Interviewer: The target is a nonstructural protein from unclassified Microviridae.

Target sequence: MLTKDLFKVRPLDAEEGNFIITIGNHLATERKFNSAKEAQIFIESRDWDLIMSLIYACIEAREMELDDMAKQLQEQNKEEEKK

Starting binder: SKSAKEELMEIIEEDIKEYKKKLKDLEDWAKRKRASPSSSSSSSKKQIEQAEKVIDKIKEFLEELDLMLKKLEEADKDPEGFAEYIREQLRRRQ

Structure prediction before any mutation:
């Protein structure tokens, strides 16, 4: 388990009692919890899985950005070849 | 079976290989385009400039992947350094 508290348990709505797990300003998971204790147990048992999901999302976002740039370049090159 | 860390490191290593190939192919294309007799045209210069922007972005991504791989390799021995690396990534996304 990491030595510093990266994850925080937050109420989704103070009136509903639903809880979420955040890392910084981001959701660590889409899963919601019925109690803060349940969310904390999830963090303590799966902190690496939560970090892995964040890292996967970061990598995928960058891959998509680069793929979009490459497609735009290919389309521009095809248009210039036709001229 | 295989740890989450090990699975992520394999994905990163495969991405490094893939994007190094894409980088080389694009650099080779840009080199050929510059050597072409038509390279002085405004449209050819524009294509080359746009390719160089993509090249730069791929280089940035490769540097990010190399650092990420290194931090994952060191995470068990330096968990505080890994946690700080993760916090830094989150700040950049705000």
């Amino acid at each position: 388990m990491l030595t510093k508290d990266l994850f925080k348990v937050r109420p989704l709505d103070a009136e509903e009692g639903n809880f979420i797990i955040t890392i910084g300003n981001h959701l660590a998971t889409e899963r919601k919890f019925n109690s803060a204790k349940e969310a904390q147990i999830f963090i303590e048992s799966r902190d690496w899985d939560l970090i892995m999901s964040l890292i996967y999302a970061c990598i995928e976002a960058r891959e998509m950005e680069l793929d979009d740039m490459a497609k735009q370049l290919q389309e521009q090159n095809k248009e210039e070849e036709k001229k | 079976s295989k740890s989450a860390k090990e699975e992520l490191m394999e994905i990163i290593e495969e991405d490094i290989k893939e994007y190094k190939k894409k980088l080389k192919d694009l650099e080779d294309w840009a080199k050929r385009k510059r050597a072409s007799p038509s390279s002085s045209s405004s449209s050819s210069k524009k294509q080359i400039e746009q390719a160089e922007k993509v090249i730069d972005k791929i280089k940035e991504f490769l540097e990010e992947l190399d650092l990420m791989l290194k931090k994952l390799e060191e995470a068990d021995k330096d968990p505080e350094g890994f946690a700080e690396y993760i916090r830094e990534q989150l700040r950049r996304r705000q």

All structures and binding outcomes here are predicted, and none are measured.

The first step is E64H+L65F. What happens?

Designer: It underperforms the starting design badly in silico. On the binder's second helix, Glu64 forms a salt bridge with target Arg62, and Leu65 grazes target Ile59. The variant cannot be placed reliably on the target. Losing the charge pair may matter, as may the bulkier ring at 65. The start remains the parent, the design we build on.

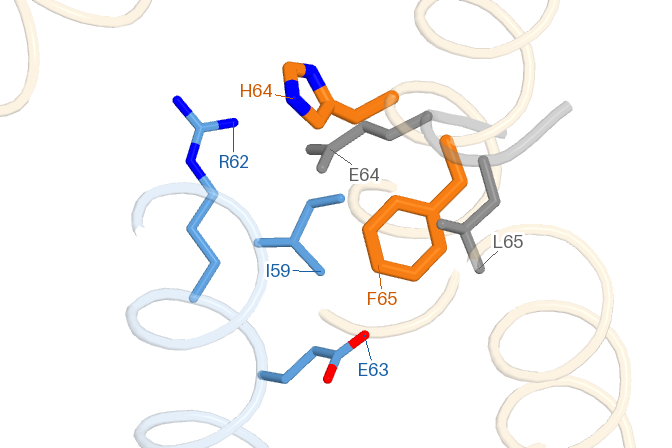
E64H+L65F beside target Ile59, Arg62 and Glu63, with old side chains gray, new ones orange and target residues blue. Here and below, any dashes link polar atoms that lie close in one sampled model; a bond that most other predictions lack is treated as absent in the text.

Interviewer: What about L90A+R93L?

Designer: The predicted effect is strongly positive, and this becomes the parent. On the third helix, Ala90 keeps leucine's contacts with target Ile23, His26 and Leu54. Where Arg93 rested against target Cys58, Leu93 also reaches His26, Leu54 and Ala57. Binder Gln50 and Gln94 pick up target Leu73 and Asn25, respectively. Leucine probably suits this largely nonpolar patch, and alanine may let the helix settle closer, but neither mutation can be credited alone.

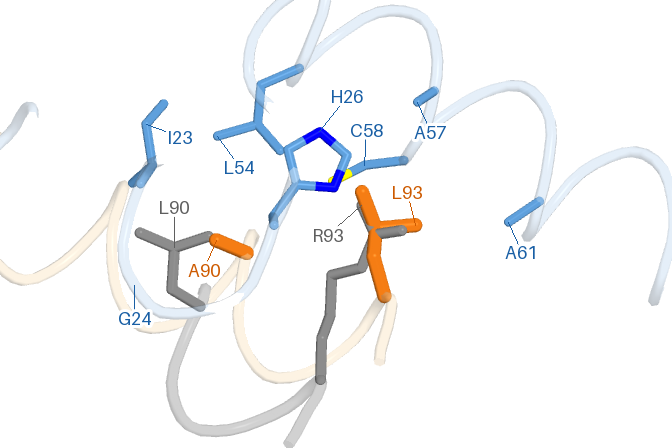
L90A+R93L among target Ile23, His26, Leu54, Ala57 and Cys58.

Interviewer: How does E7W+L93M fare?

Designer: In silico it underperforms the parent by a wide margin. Glu7, on the first helix, only brushes target Met52, while Leu93 fills the patch around target Leu54. No dependable complex emerges, so I can't tell whether the large tryptophan, the more flexible methionine or both are responsible.

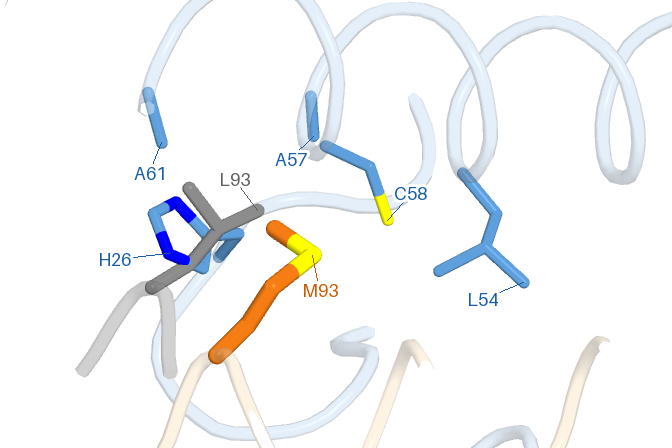
L93M with target His26, Leu54, Ala57 and Cys58.

Interviewer: And Q89V by itself?

Designer: The predicted effect is neutral, so the parent stays. Gln89, on the third helix, skims target Cys58, whereas valine sits against both Cys58 and Leu54. However, binder Ala90 loses target Leu54 and binder Gln94 loses target Asn25, which may cancel the gain.

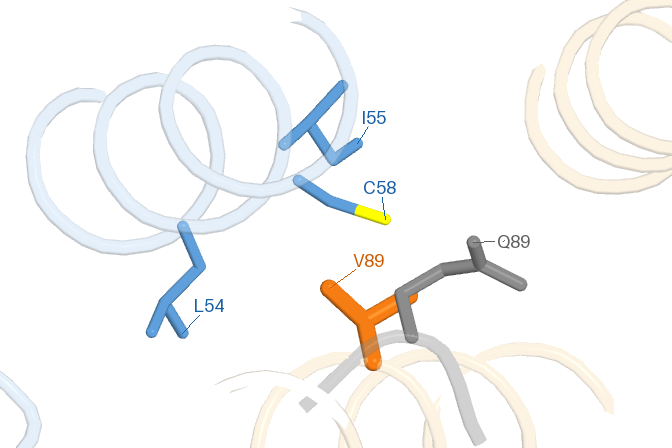
Q89V near target Leu54, Ile55 and Cys58.

Interviewer: What does I58V+P79F do?

Designer: It underperforms heavily in silico, with no trustworthy binding arrangement. Ile58, on the second helix, leans on target Leu66, and valine would offer less surface there. Pro79 has no consistent target contact, but replacing it could alter the binder's third helix. Either explanation is conjecture.

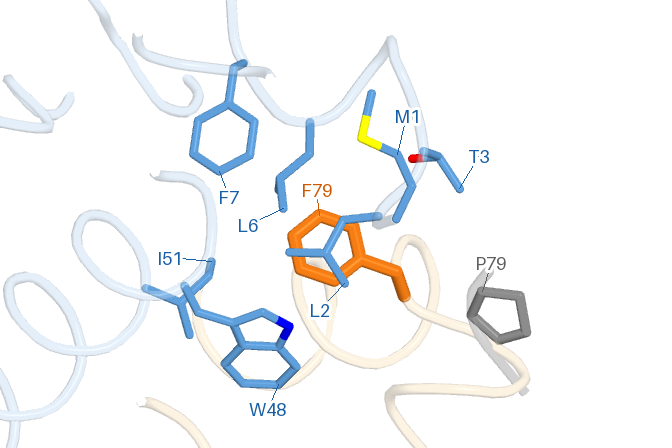
P79F overlaid on the parent's pose, with target Leu2, Leu6, Trp48 and Ile51.

Interviewer: Where does A4Q+E64L lead?

Designer: To a large negative predicted effect. On the first helix, Gln4 keeps alanine's contact with target Met52, adds Trp48 and hydrogen-bonds to Asp49. Leu64 still lies against target Arg62 but cannot pair with its charge. I suspect the lost salt bridge outweighs the additions, although this step doesn't separate them.

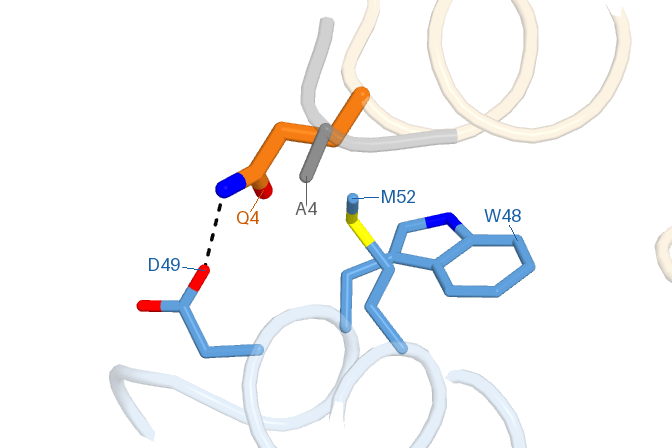
A4Q beside target Trp48, Asp49 and Met52.

Interviewer: Next is K46R+R87Y. What comes out?

Designer: The pair underperforms sharply in silico. Position 46, on the second helix, hardly reaches target Gln76 with either side chain. On the third helix, Arg87 grazes target Asp5, Leu6 and Ile23, while Tyr87 settles against target His26. Binder Gln94 also loses target Asn25. These modest shifts don't readily explain so large a drop.

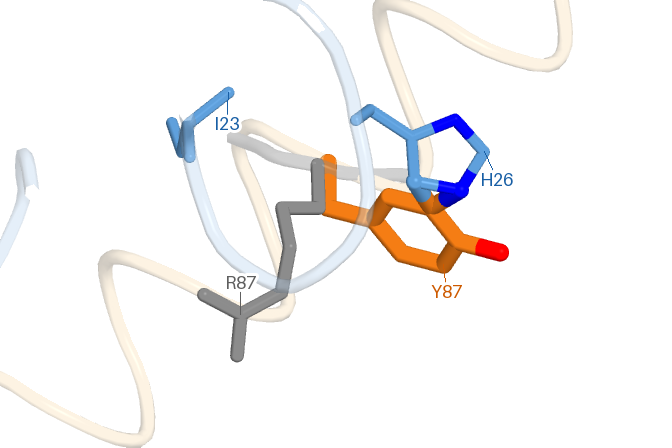
R87Y near target Ile23 and His26, with the parent overlaid on the variant's pose.

Interviewer: How about L65Q+A90L?

Designer: Its predicted effect is strongly negative. In this parent, Leu65 packs against target Ile59, which glutamine scarcely reaches. Restoring leucine at 90 keeps target Ile23 but gives up His26 and Leu54. Binder Gln94 loses target Asn25, though binder Ile12 gains Ile59. A larger residue touching less suggests a poorer fit at 90, but the polar substitution at 65 could also be costly.

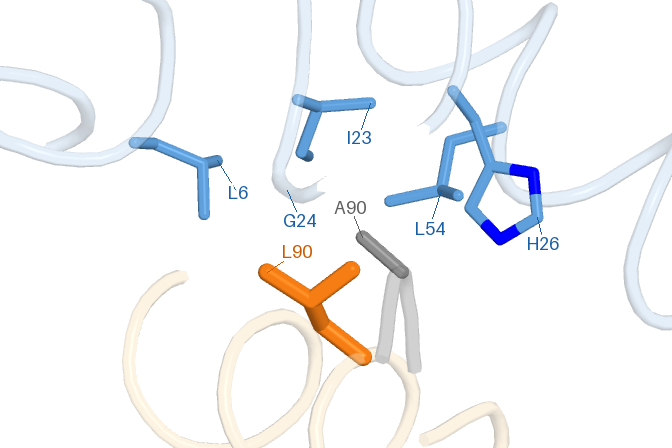
A90L among target Leu6, Ile23, His26 and Leu54.

Interviewer: What is the result for I58A+L93F?

Designer: It greatly underperforms the parent in silico. Ala58 still meets target Leu66, with a smaller side chain. Phe93 keeps target Ala57 and Cys58 and adds Ala61, but leaves His26 and Leu54. Binder Gln94 again loses target Asn25, while gains include a hydrogen bond from binder Tyr19 to target Asp67. The ring may fit less well than leucine, or the trimming at 58 may be to blame.

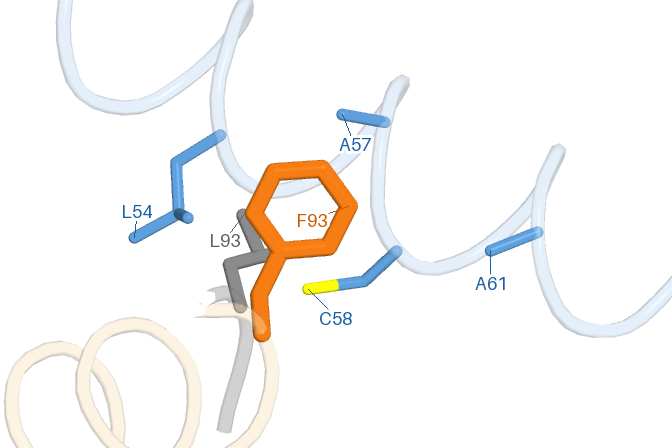
L93F by target Leu54, Ala57, Cys58 and Ala61, with the parent overlaid on the variant's pose.

Interviewer: And A4F+Y19I, both on the first helix?

Designer: The predicted effect is severely negative, and no convincing complex forms. In the parent, Ala4 sits against target Met52, and Tyr19 covers target Glu63 and Leu66. Phenylalanine might crowd the first site, and isoleucine might fail to span the second.

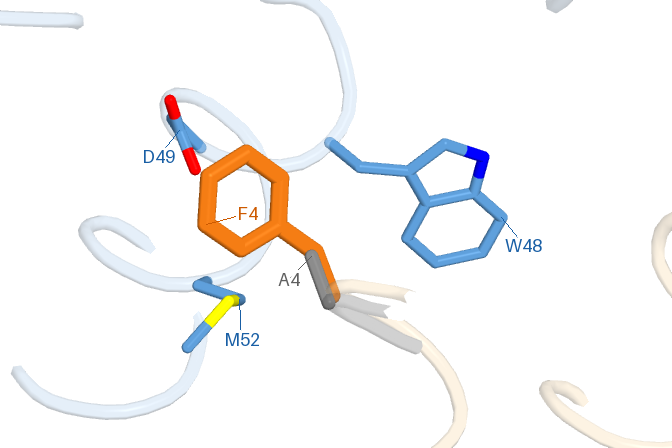
A4F overlaid on the parent's pose, beside target Trp48, Asp49 and Met52.

Interviewer: What happens with E64K alone?

Designer: This mutation underperforms drastically in silico, leaving the binder's placement uncertain. It would put a positive charge where Glu64 pairs with target Arg62. Histidine and leucine here came with other mutations, but lysine isolates the position, and all three results fit a preference for an acidic side chain.

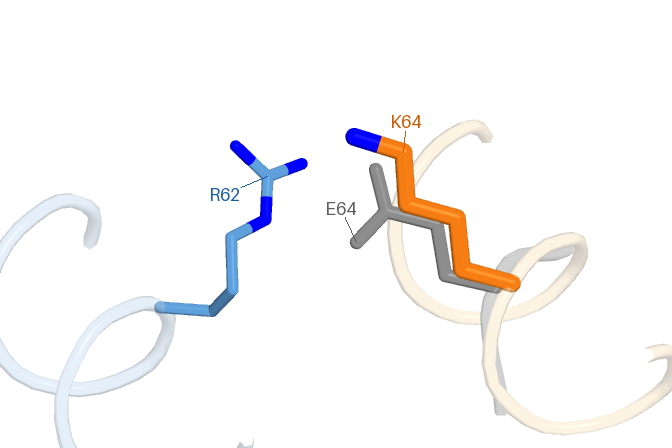
E64K overlaid on the parent's pose, opposite target Arg62.

Interviewer: How does K5T compare with the parent?

Designer: It has a large negative predicted effect. Lys5, early in the first helix, lies against target Trp48, and the threonine variant has no reliable docked position. Lysine's long side chain can cover an aromatic ring. Threonine is short, branched and less comfortable in helices, so either packing or helix stability could suffer.

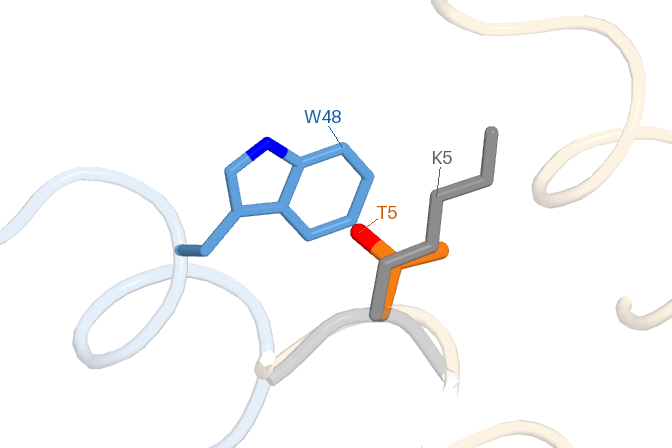
K5T overlaid on the parent's pose, next to target Trp48.

Interviewer: What about Q94E?

Designer: It outperforms the parent in silico and is carried forward. Gln94, the binder's terminal loop residue, rests against target Asn25. Glutamate keeps that contact and adds a hydrogen bond, plausibly because its carboxylate is a good acceptor for the asparagine amide. Elsewhere, binder Ala4 gains target Trp48.

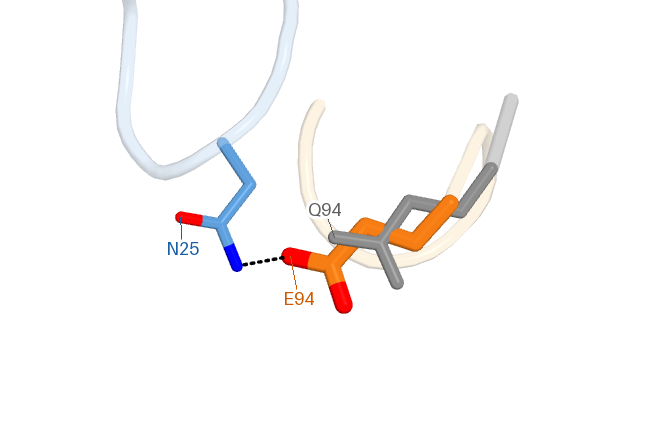
Q94E beside target Asn25.

Interviewer: On that parent, what does M68E do?

Designer: The predicted effect is markedly negative. Met68, on the second helix, covers target Ile55 and Ile59. Glutamate keeps Ile59 and forms a salt bridge with target Arg62, but abandons Ile55. Despite some new contacts elsewhere, binder Lys57 loses its salt bridge to target Glu65, and binder Ile58 loses target Leu66. An extra charge pair apparently cannot repay putting a carboxylate on this hydrophobic surface.

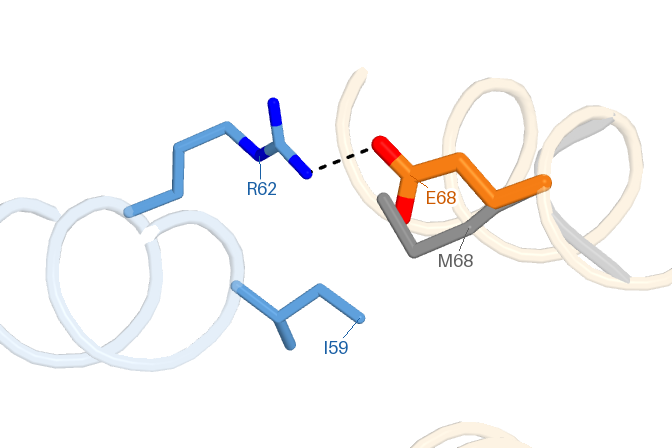
M68E near target Ile59 and Arg62, with the parent overlaid on the variant's pose.

Interviewer: And E7D?

Designer: It performs about level with the parent in silico and isn't kept. Glu7 now packs against target Met52, which the shorter aspartate only brushes. That contact seems to contribute little.

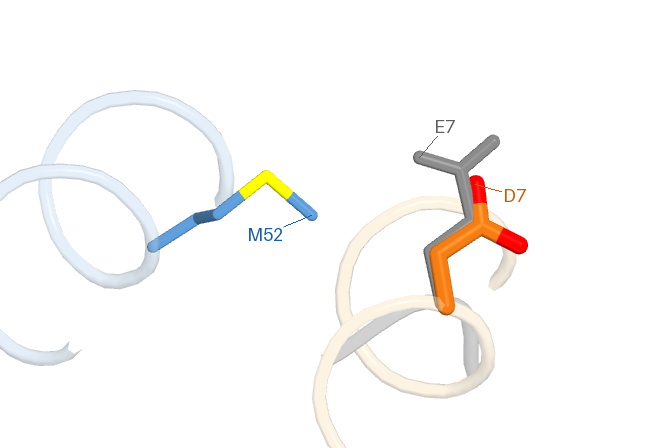
E7D next to target Met52.

Interviewer: What comes of D15R?

Designer: Essentially no predicted change, so the parent stands. Asp15, on the first helix, sits near target Glu63, another negative charge, and arginine turns that into a salt bridge. Meanwhile binder Ile86 loses target Ile23 and binder Leu93 loses target Leu54, though binder Arg87 gains target Leu6. The changes may offset one another, or this charge pair may matter little.

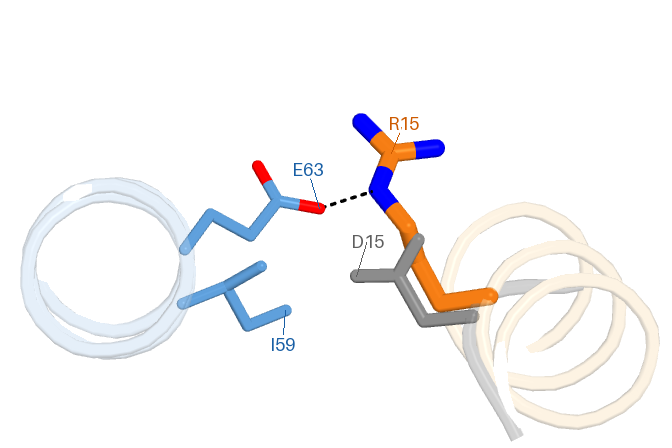
D15R with target Ile59 and Glu63.

Interviewer: How does I11K+D15Q turn out?

Designer: It roughly ties with the parent in silico and isn't adopted. Lys11 lies against target Tyr56 as isoleucine did, presumably through its hydrocarbon stem. Gln15 removes the like-charge pairing but only skims target Ile59 and Glu63. The third helix shifts its contacts much as with D15R, and again relieving the repulsion brings no net benefit.

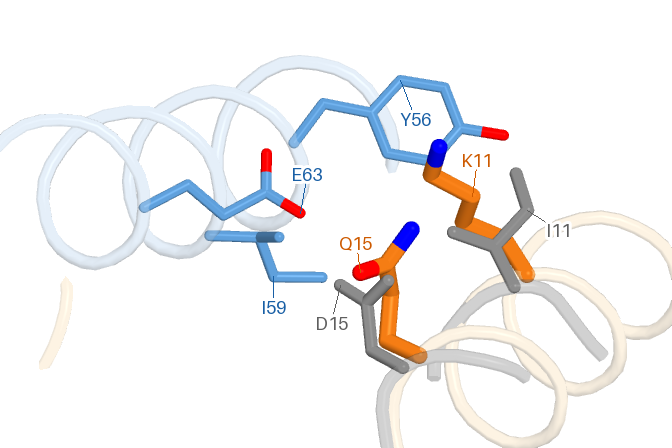
I11K+D15Q near target Tyr56, Ile59 and Glu63.

Interviewer: What about K5Q+I86L?

Designer: The predicted effect is neutral, leaving the parent in place. Gln5 retains target Trp48, which suggests, alongside K5T, that position 5 needs reach or helix compatibility more than charge. On the third helix, Leu86 keeps target Leu6 and Ile51 but trades Ile23 and Ile55 for Leu54. Binder Ala90 and Leu93 both lose that same Leu54, so the packing looks redistributed.

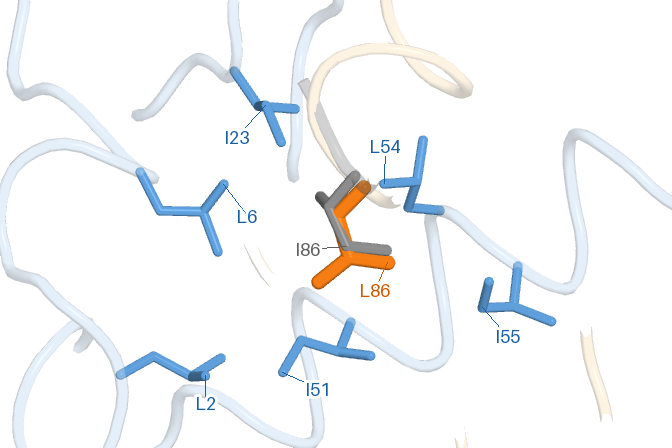
I86L among target Leu6, Ile23, Ile51, Leu54 and Ile55.

Interviewer: Which design comes out best overall?

Designer: The one carrying L90A+R93L+Q94E, which far outperforms the start in silico and has a confidently predicted interface.

Its sequence: SKSAKEELMEIIEEDIKEYKKKLKDLEDWAKRKRASPSSSSSSSKKQIEQAEKVIDKIKEFLEELDLMLKKLEEADKDPEGFAEYIREQARRLE

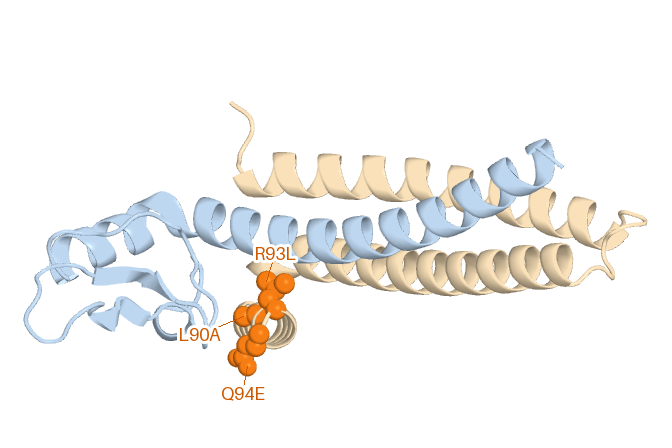
The whole final complex, with the target pale blue, the binder pale orange and the L90A+R93L+Q94E side chains as orange spheres.

Interviewer: So what does this target want from a binder?

Designer: The predictions favor a broad nonpolar face. Binder Leu8, Leu65 and Met68 cover the target's Met52, Ile55, Tyr56 and Ile59. Binder Tyr19, Ile58 and Phe61 gather around target Leu66, while binder Phe82 and Ile86 meet the surface around target Ile51. At the patch formed by target Ile23, His26 and Leu54, they favor a small residue at 90 together with leucine at 93.

They also favor glutamate at 64 facing target Arg62, glutamate at 94 facing target Asn25, and a long side chain such as lysine or glutamine at 5 against target Trp48. Binder positions 11, 15 and 89 tolerate the substitutions tried, and 7 accepts aspartate.

The clearest things to avoid are a positive charge at 64, a carboxylate at 68 and threonine at 5. Larger residues at 4 or 90, smaller ones at 58 and replacements for Leu65 or Leu93 also look unfavorable, though that evidence comes only from paired mutations.